Interviewer: This site on a NUDIX hydrolase from Alphaproteobacteria mixes greasy and polar side chains across strands, loops and a bit of helix. A binder has to cover the greasy ones without stranding polar groups away from water. Our starting point is a 63-residue minibinder.

The target is: MSSKLTVLTFPHADTLPVLSQSAALCYRIEKGKPRILLITTRRSRRWIIPKGWLNEGLTPSQSASREAWEEAGVVGLCERRPIGQFTYVKNRSGKGAAMVMVEVFPLYVQRVSTRYPESDERKRKWFSPKKASHRVPFPELAALLQGFGPKLN

The starting binder is: DGYNRDQLKVTQEFIARVKQMLKNMEDTGSKDEARRRILQSRLASFTKTEQALKAAIAREDNQ

The predicted pose of the binder on its target:
């Protein structure tokens, strides 16, 4: 909803809105098989992994770990390197569309809490990798989840 | 169903924009290699997303 009364051009303006997020692929091993934790989005109640904007002073993996706690109530060992990424279009009210690039970090869950910052706003549920892949709305994320299997060495 | 097509449309618009930015850098003889590398990386990422969206739409159309 930009006004036509704004300056015709912005000197040195960035006209390519690209934003960055980190996401935690929270998992546990149950009877020798991986299980993936998904949460619902607040408004549309779609299934997703915990994710959020990068935090100043934290690495991308630390940001992912923080989102896992805030959105899903889990704590664990978060890998420092991502296993992949996905990109999605975000409509920004009044600002137009942006591309959001999301790095995905595996997080081995060690603790699950019943009370956590967003527990009243979100549902969470454990899925097999295949079922998790079918629930998420982003094809690139679905592919990462479907192929997910931590190596046991 | 229509979600993937909407995502694809916008993704393709961003791809076109990045290509234009890279062309402008070439046309002006820009020496900003850091910016060029960022734009090339974004183009690669968006192209992968485009391919994934196209594949998902193709699967939907075959159902």
């Amino acid at each position: 909803m930009s006004s036509k009364l704004t300056v015709l051009t912005f000197p040195h303006a960035d006209t390519l809105p690209v934003l960055s997020q980190s996401a935690a692929l929270c998992y546990r091993i149950e009877k020798g098989k991986p299980r993936i934790l998904l949460i619902t989005t607040r408004r549309s109640r779609r299934w997703i992994i915990p994710k959020g904007w990068l935090n100043e002073g934290l690495t991308p993996s630390q940001s992912a770990s923080r989102e896992a706690w805030e959105e899903a109530g889990v704590v664990g060992l978060c890998e420092r390197r991502p296993i992949g990424q996905f990109t999605y279009v975000k409509n920004r009210s009044g600002k137009g569309a942006a591309m959001v690039m999301v790095e995905v970090f595996p997080l081995y869950v060690q603790r699950v809490s019943t009370r956590y910052p967003e527990s009243d706003e979100r549902k969470r549920k454990w899925f097999s990798p295949k079922k998790a892949s079918h629930r998420v709305p982003f094809p690139e994320l679905a592919a990462l989840l479907q192929g997910f299997g931590p190596k046991l060495n | 169903d229509g979600y993937n097509r909407d995502q694809l449309k916008v993704t393709q618009e961003f791809i076109a924009r990045v290509k234009q930015m890279l062309k402008n850098m070439e046309d002006t003889g820009s020496k900003d290699e850091a910016r060029r590398r960022i734009l090339q990386s974004r183009l690669a990422s968006f192209t992968k997303t485009e391919q994934a969206l196209k594949a998902a739409i193709a699967r939907e159309d075959n159902q």

What kind of evidence do we have?

Designer: Every structure and outcome here is a computed prediction about the interface, with nothing measured at the bench. Each candidate is made from the template, meaning the best design so far.

Interviewer: The first candidate pairs Q7H in the binder's first helix with F46Y in its second. What happens?

Designer: The predicted effect is strongly negative. In the template, Q7 rests against target V89 and hydrogen-bonds to its backbone, while F46 covers the target's strand residues V18, T87, M99 and M101. The edited binder cannot be placed reliably, and this pair alone doesn't tell us which edit is responsible.

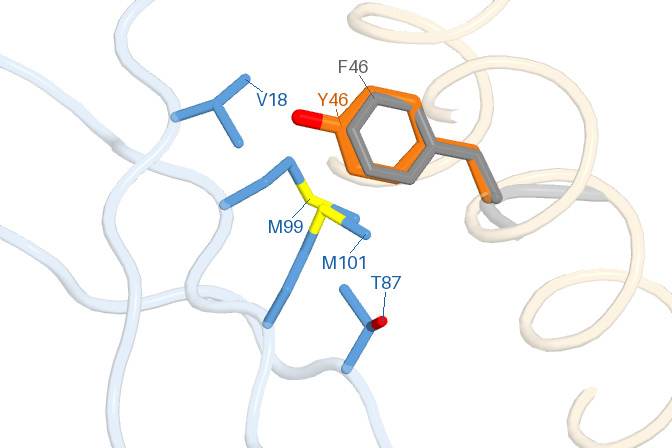
F46Y is overlaid on the template's pose beside target V18, T87, M99 and M101, with the old side chain gray, the new one orange and target residues blue. Dashes in these pictures mark polar contacts in a single prediction; the text follows the consensus of the predictions, so the two can differ.

Interviewer: What about R17T, in the first helix?

Designer: It has a large negative predicted effect. Threonine still touches target L16, as arginine does, but binder M21 loses that leucine. Binder T49 also trades its packing against target E140 for a hydrogen bond to target T87. A short, branched side chain may support this end of the interface poorly.

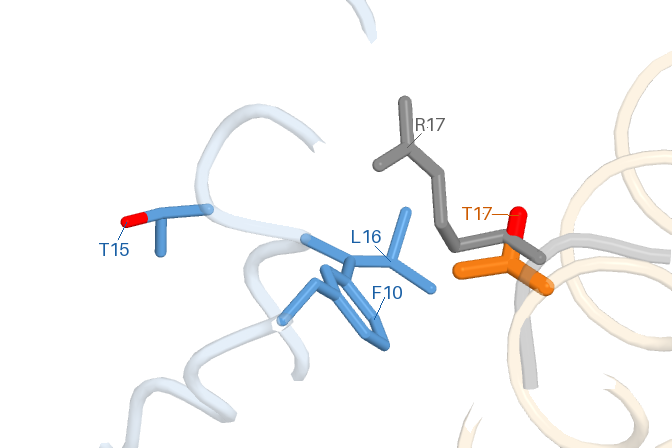
R17T is shown with target F10, T15 and L16.

Interviewer: And F14M, a turn earlier on that helix?

Designer: The predicted effect is neutral, so F14 stays. Its ring lies against target L16, P17, A98 and M99. Methionine keeps most of these, giving up A98 and reaching target F10, with some contacts rearranged along the second helix. A flexible hydrophobic chain seems able to fill much the same space.

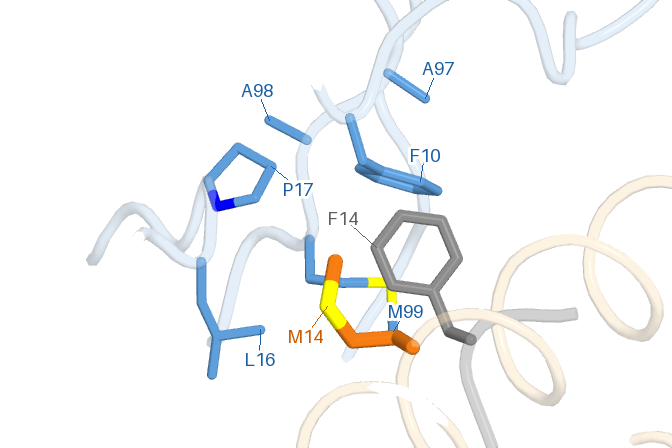
F14M appears among target F10, L16, P17, A98 and M99.

Interviewer: How does F46I fare?

Designer: Its predicted effect is heavily negative. Isoleucine meets target V89 instead of the strand patch that phenylalanine covers. The first helix is disturbed too: binder Q7, T11 and F14 lose their packing with target V89, M99 and P17, respectively, and new contacts elsewhere don't compensate. Being hydrophobic is apparently insufficient here without the ring's reach and flat shape.

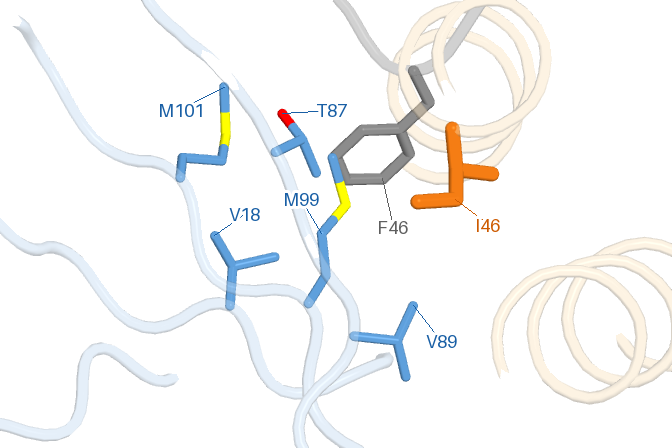
F46I is drawn with target V18, T87, V89, M99 and M101.

Interviewer: What does F46Y do on its own?

Designer: The predicted effect is strongly negative. Where phenylalanine sits against the strands, tyrosine leaves the binder with no dependable placement. The only addition is a hydroxyl, which may be crowded or buried without a partner. This edit could account for the first candidate's result, so Q7H remains unjudged.

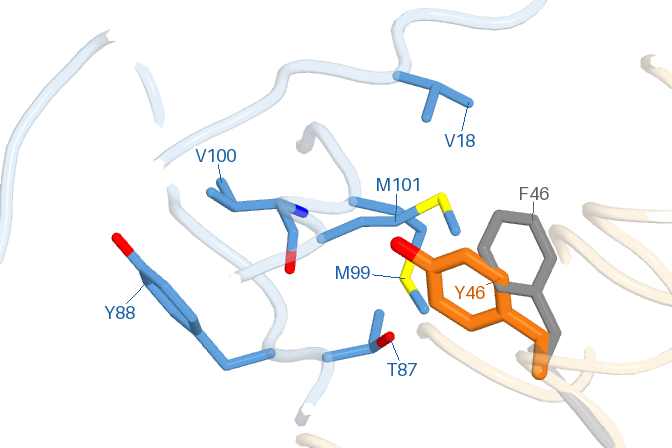
F46Y is overlaid on the template's pose near target V18, T87, M99 and M101.

Interviewer: Further along the second helix, what about L53I?

Designer: The predicted effect is positive, and this candidate becomes the template. Leucine leans on target P139, whereas isoleucine, the same size but branched nearer the backbone, only grazes it. The contacts don't explain the gain.

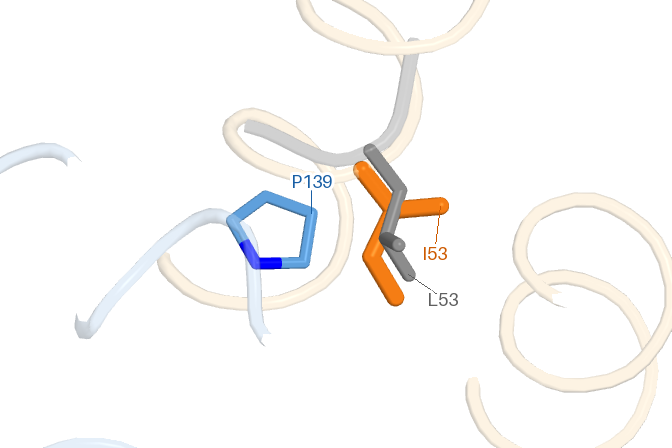
L53I is shown beside target P139.

Interviewer: Suppose F14W and I53F come together.

Designer: Their predicted effect is negative by a wide margin. Tryptophan retains target L16, P17 and M99 and exchanges A98 for A97, while phenylalanine meets target P139 more fully than isoleucine does. The larger rings may fit awkwardly despite making contact, but neither edit can be singled out.

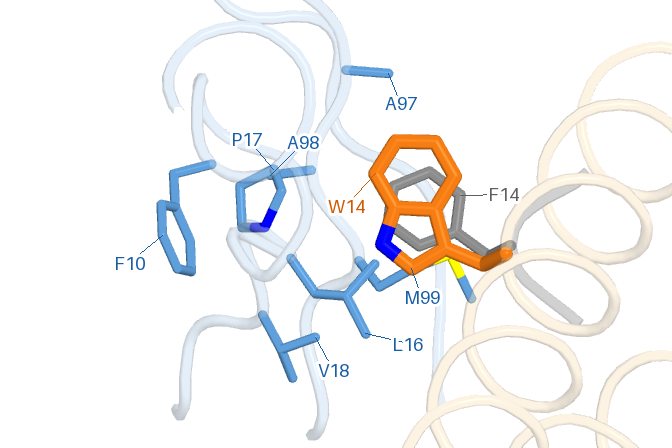
F14W appears with target L16, P17, A97, A98 and M99.

Interviewer: What follows from R17L?

Designer: A negative predicted effect. Arginine lies along target L16, and leucine touches target A13 and M99 as well, but with the binder in a different pose. Replacing a charged tip with a greasy one may encourage another, less favorable arrangement.

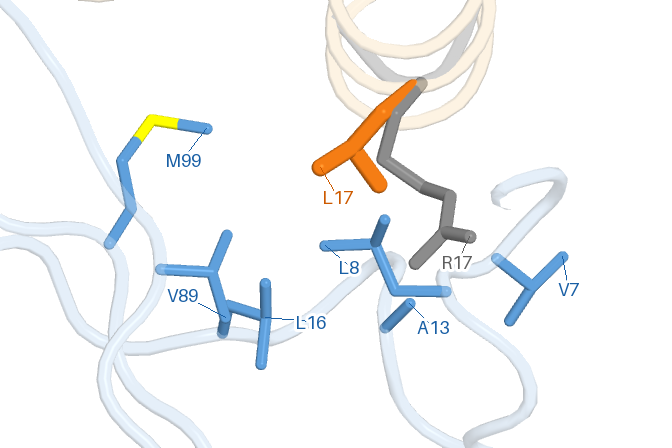
R17L is shown with the old binder laid onto the new pose, near target A13, L16 and M99.

Interviewer: And R17V combined with K48G, in the second helix?

Designer: Together they have a strongly negative predicted effect. In the template, R17 contacts target L16 and K48 just brushes target E140, but the candidate has no trustworthy pose. Valine and glycine both tend to favor helices less than the residues they replace, so either could contribute.

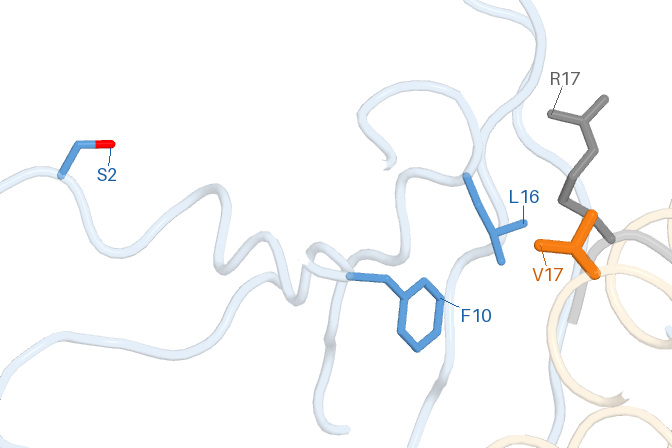
R17V is drawn with target S2, F10 and L16.

Interviewer: How about I53M?

Designer: The predicted effect is sharply negative. Isoleucine's light touch on target P139 gives way to no consistent contact, the pose shifts, and binder Y3 loses target P137. Since leucine and isoleucine both serve here, a compact, branched side chain may seat this end better than a flexible one.

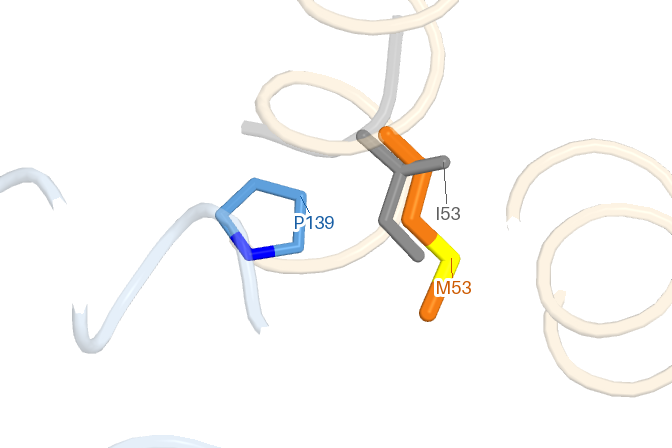
I53M is shown next to target P139.

Interviewer: Back in the first helix, what does F14N do?

Designer: It has a large negative predicted effect. With the ring gone from target L16, P17, A98 and M99, the binder's position becomes uncertain. Methionine is tolerated here, so the likely trouble is that asparagine is too small and polar for this greasy surface.

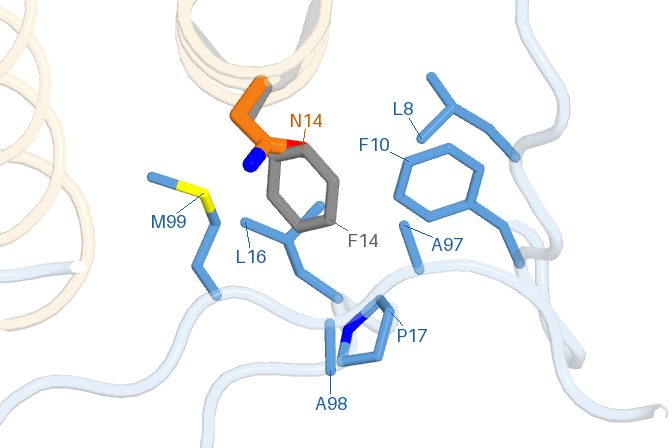
F14N is overlaid on the template's pose among target L16, P17, A98 and M99.

Interviewer: What about Q7R with R17S?

Designer: The pair's predicted effect is strongly negative. It replaces both the glutamine that bonds to the backbone of target V89 and the arginine beside target L16, and no reliable arrangement emerges. Serine's shortness recalls R17T, but we can't separate its cost from that of Q7R.

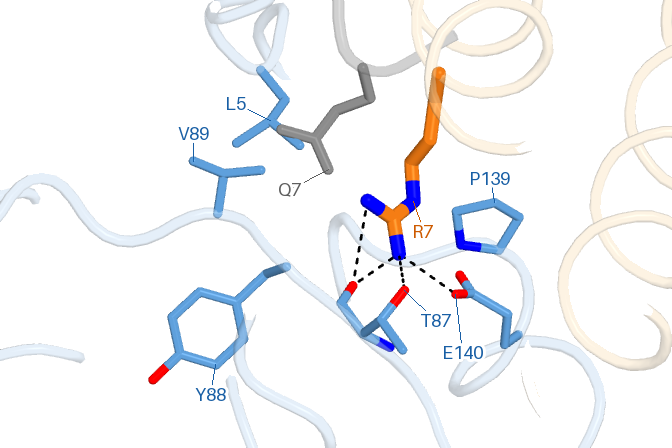
Q7R appears with target T87, Y88, V89, P139 and E140.

Interviewer: How does R42Y, in the second helix, turn out?

Designer: Its predicted effect is positive, and it joins I53 in the template. Arginine contacts only target V18, whereas tyrosine spans target L8, L16, V18 and M101. Binder R35 also gains contact with target F10. A broad ring plausibly suits this hydrophobic cluster, where loop meets strand, better than a charged chain does.

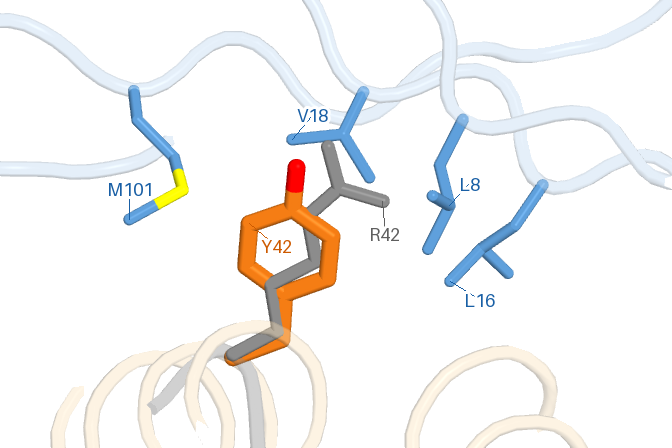
R42Y is shown with target L8, L16, V18 and M101.

Interviewer: Now take Y3F, in the first helix, together with I53L.

Designer: The predicted effect is positive, and both edits enter the template. Y3 already reaches the target loop at P137 and F138; F3 contacts those and the target's R46. Restored L53 sits more fully against target P139, while binder A52 loses that proline. Shedding the hydroxyl may suit the nonpolar loop, especially as leucine trails isoleucine in the earlier comparison, but no candidate isolates Y3F, so the credit belongs to the pair.

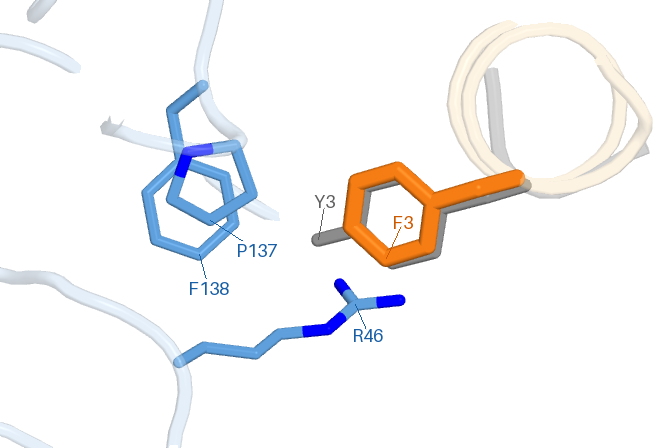
Y3F is drawn beside target R46, P137 and F138.

Interviewer: What happens with R17K?

Designer: The predicted effect is neutral, and the template keeps R17. Arginine now hydrogen-bonds to the backbone of target T15 as well as touching L16, and lysine preserves only the L16 contact. Given the threonine and leucine results, length and positive charge may matter more than that particular bond.

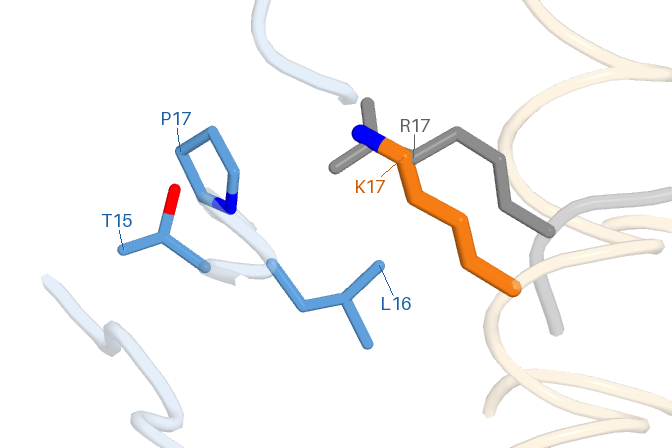
R17K appears alongside target T15, L16 and P17.

Interviewer: And R35W, in the second helix?

Designer: Essentially no predicted change, so R35 remains. Arginine lies against target F10 and D14 and forms a salt bridge with the aspartate, while tryptophan contacts target H12 instead. This loop seems to accept either interaction.

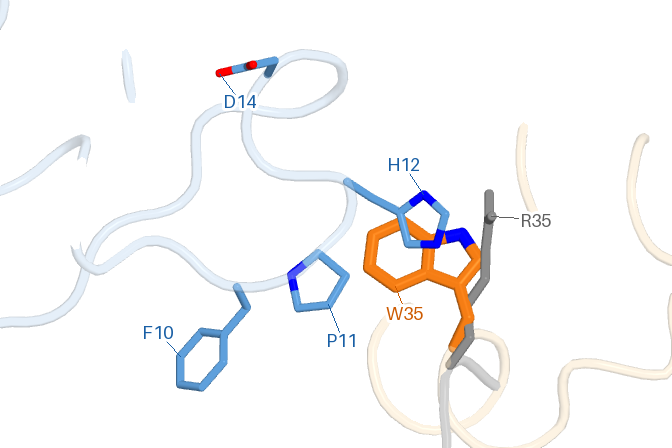
R35W is shown with target F10, P11, H12 and D14.

Interviewer: What does Y42P do?

Designer: The predicted effect is severely negative. Tyrosine's spread over target L8, L16, V18 and M101 shrinks to a glancing contact with L8, and binder M21 loses target L16. Proline removes the aromatic surface and, lacking a backbone amide hydrogen, probably strains the helix too.

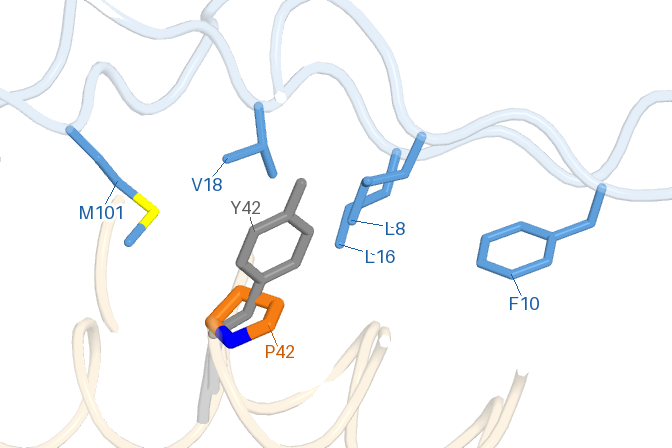
Y42P is drawn among target L8, L16, V18 and M101.

Interviewer: How does F3M compare with the template?

Designer: It comes out neutral in the prediction, and F3 is retained. Methionine keeps target P137 and F138 but lets go of the target's R46. That suggests nonpolar contact with the loop matters more than having a ring.

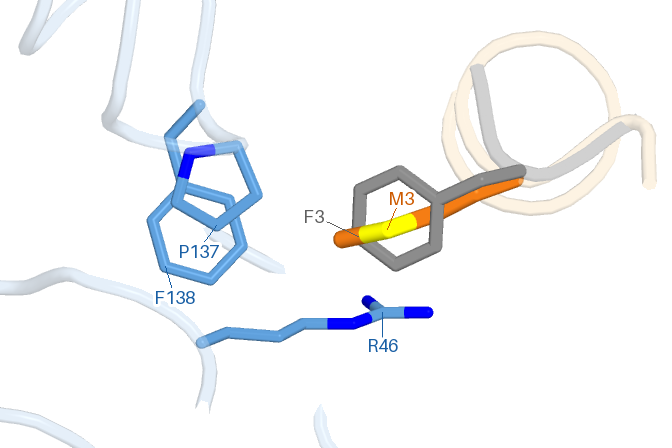
F3M appears beside target R46, P137 and F138.

Interviewer: And M21K, in the first helix?

Designer: The predicted effect is neutral, so M21 stays. Lysine maintains methionine's contact with target L16 and adds a salt bridge to target D14. Such a bridge may gain little more than it costs to draw water away from the charges.

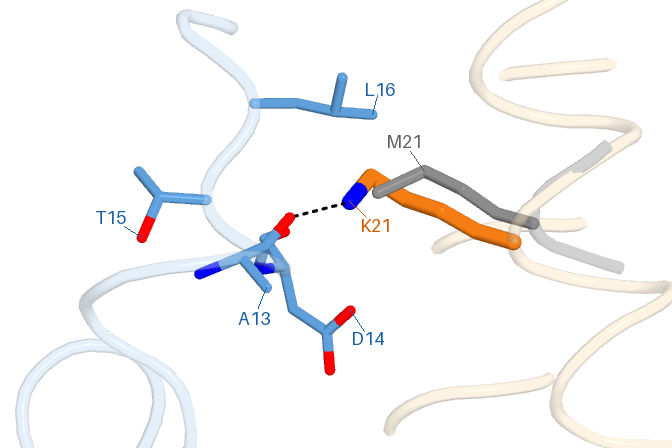
M21K is shown with target A13, D14, T15 and L16.

Interviewer: Which design stands best overall?

Designer: The template carrying Y3F and R42Y, with position 53 back at its starting leucine. It is predicted to be far better than the start, with a confidently modelled interface.

Its sequence is: DGFNRDQLKVTQEFIARVKQMLKNMEDTGSKDEARRRILQSYLASFTKTEQALKAAIAREDNQ

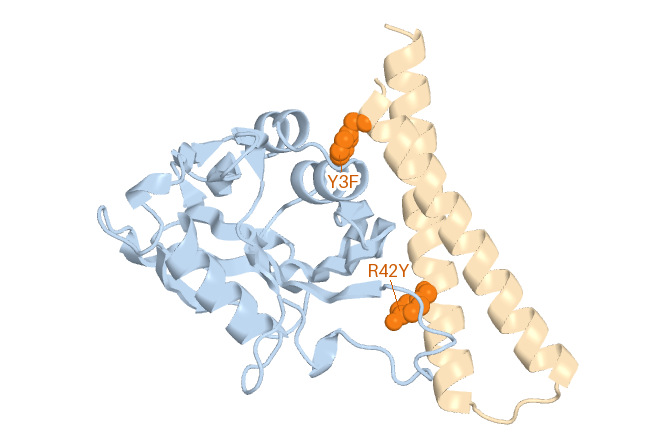
The whole final complex shows the target in pale blue and the binder in pale orange, with the side chains changed by Y3F and R42Y as orange spheres.

Interviewer: So what does this target want from a binder?

Designer: The predictions favor a closely fitted hydrophobic center. That means phenylalanine at binder position 46 over target V18, T87, M99 and M101, tyrosine at 42 reaching target L8 and L16, and phenylalanine or methionine at 14. Toward the target's P137 to P139 stretch, they favor phenylalanine or methionine at binder position 3 and leucine or isoleucine at 53. Position 17 does best with a long, positively charged side chain beside target L16.

The modelled interface also keeps hydrogen bonds from binder Q7, S45 and T49 to the target's V89 backbone, Q85 and E140, respectively, though no candidate isolates their value. Binder positions 35 and 21 each tolerate a quite different side chain.

The predictions argue against tyrosine or isoleucine at 46, asparagine at 14, threonine or leucine at 17, methionine at 53 and proline at 42. At this site they favor a matching shape over simply adding bulk or contacts.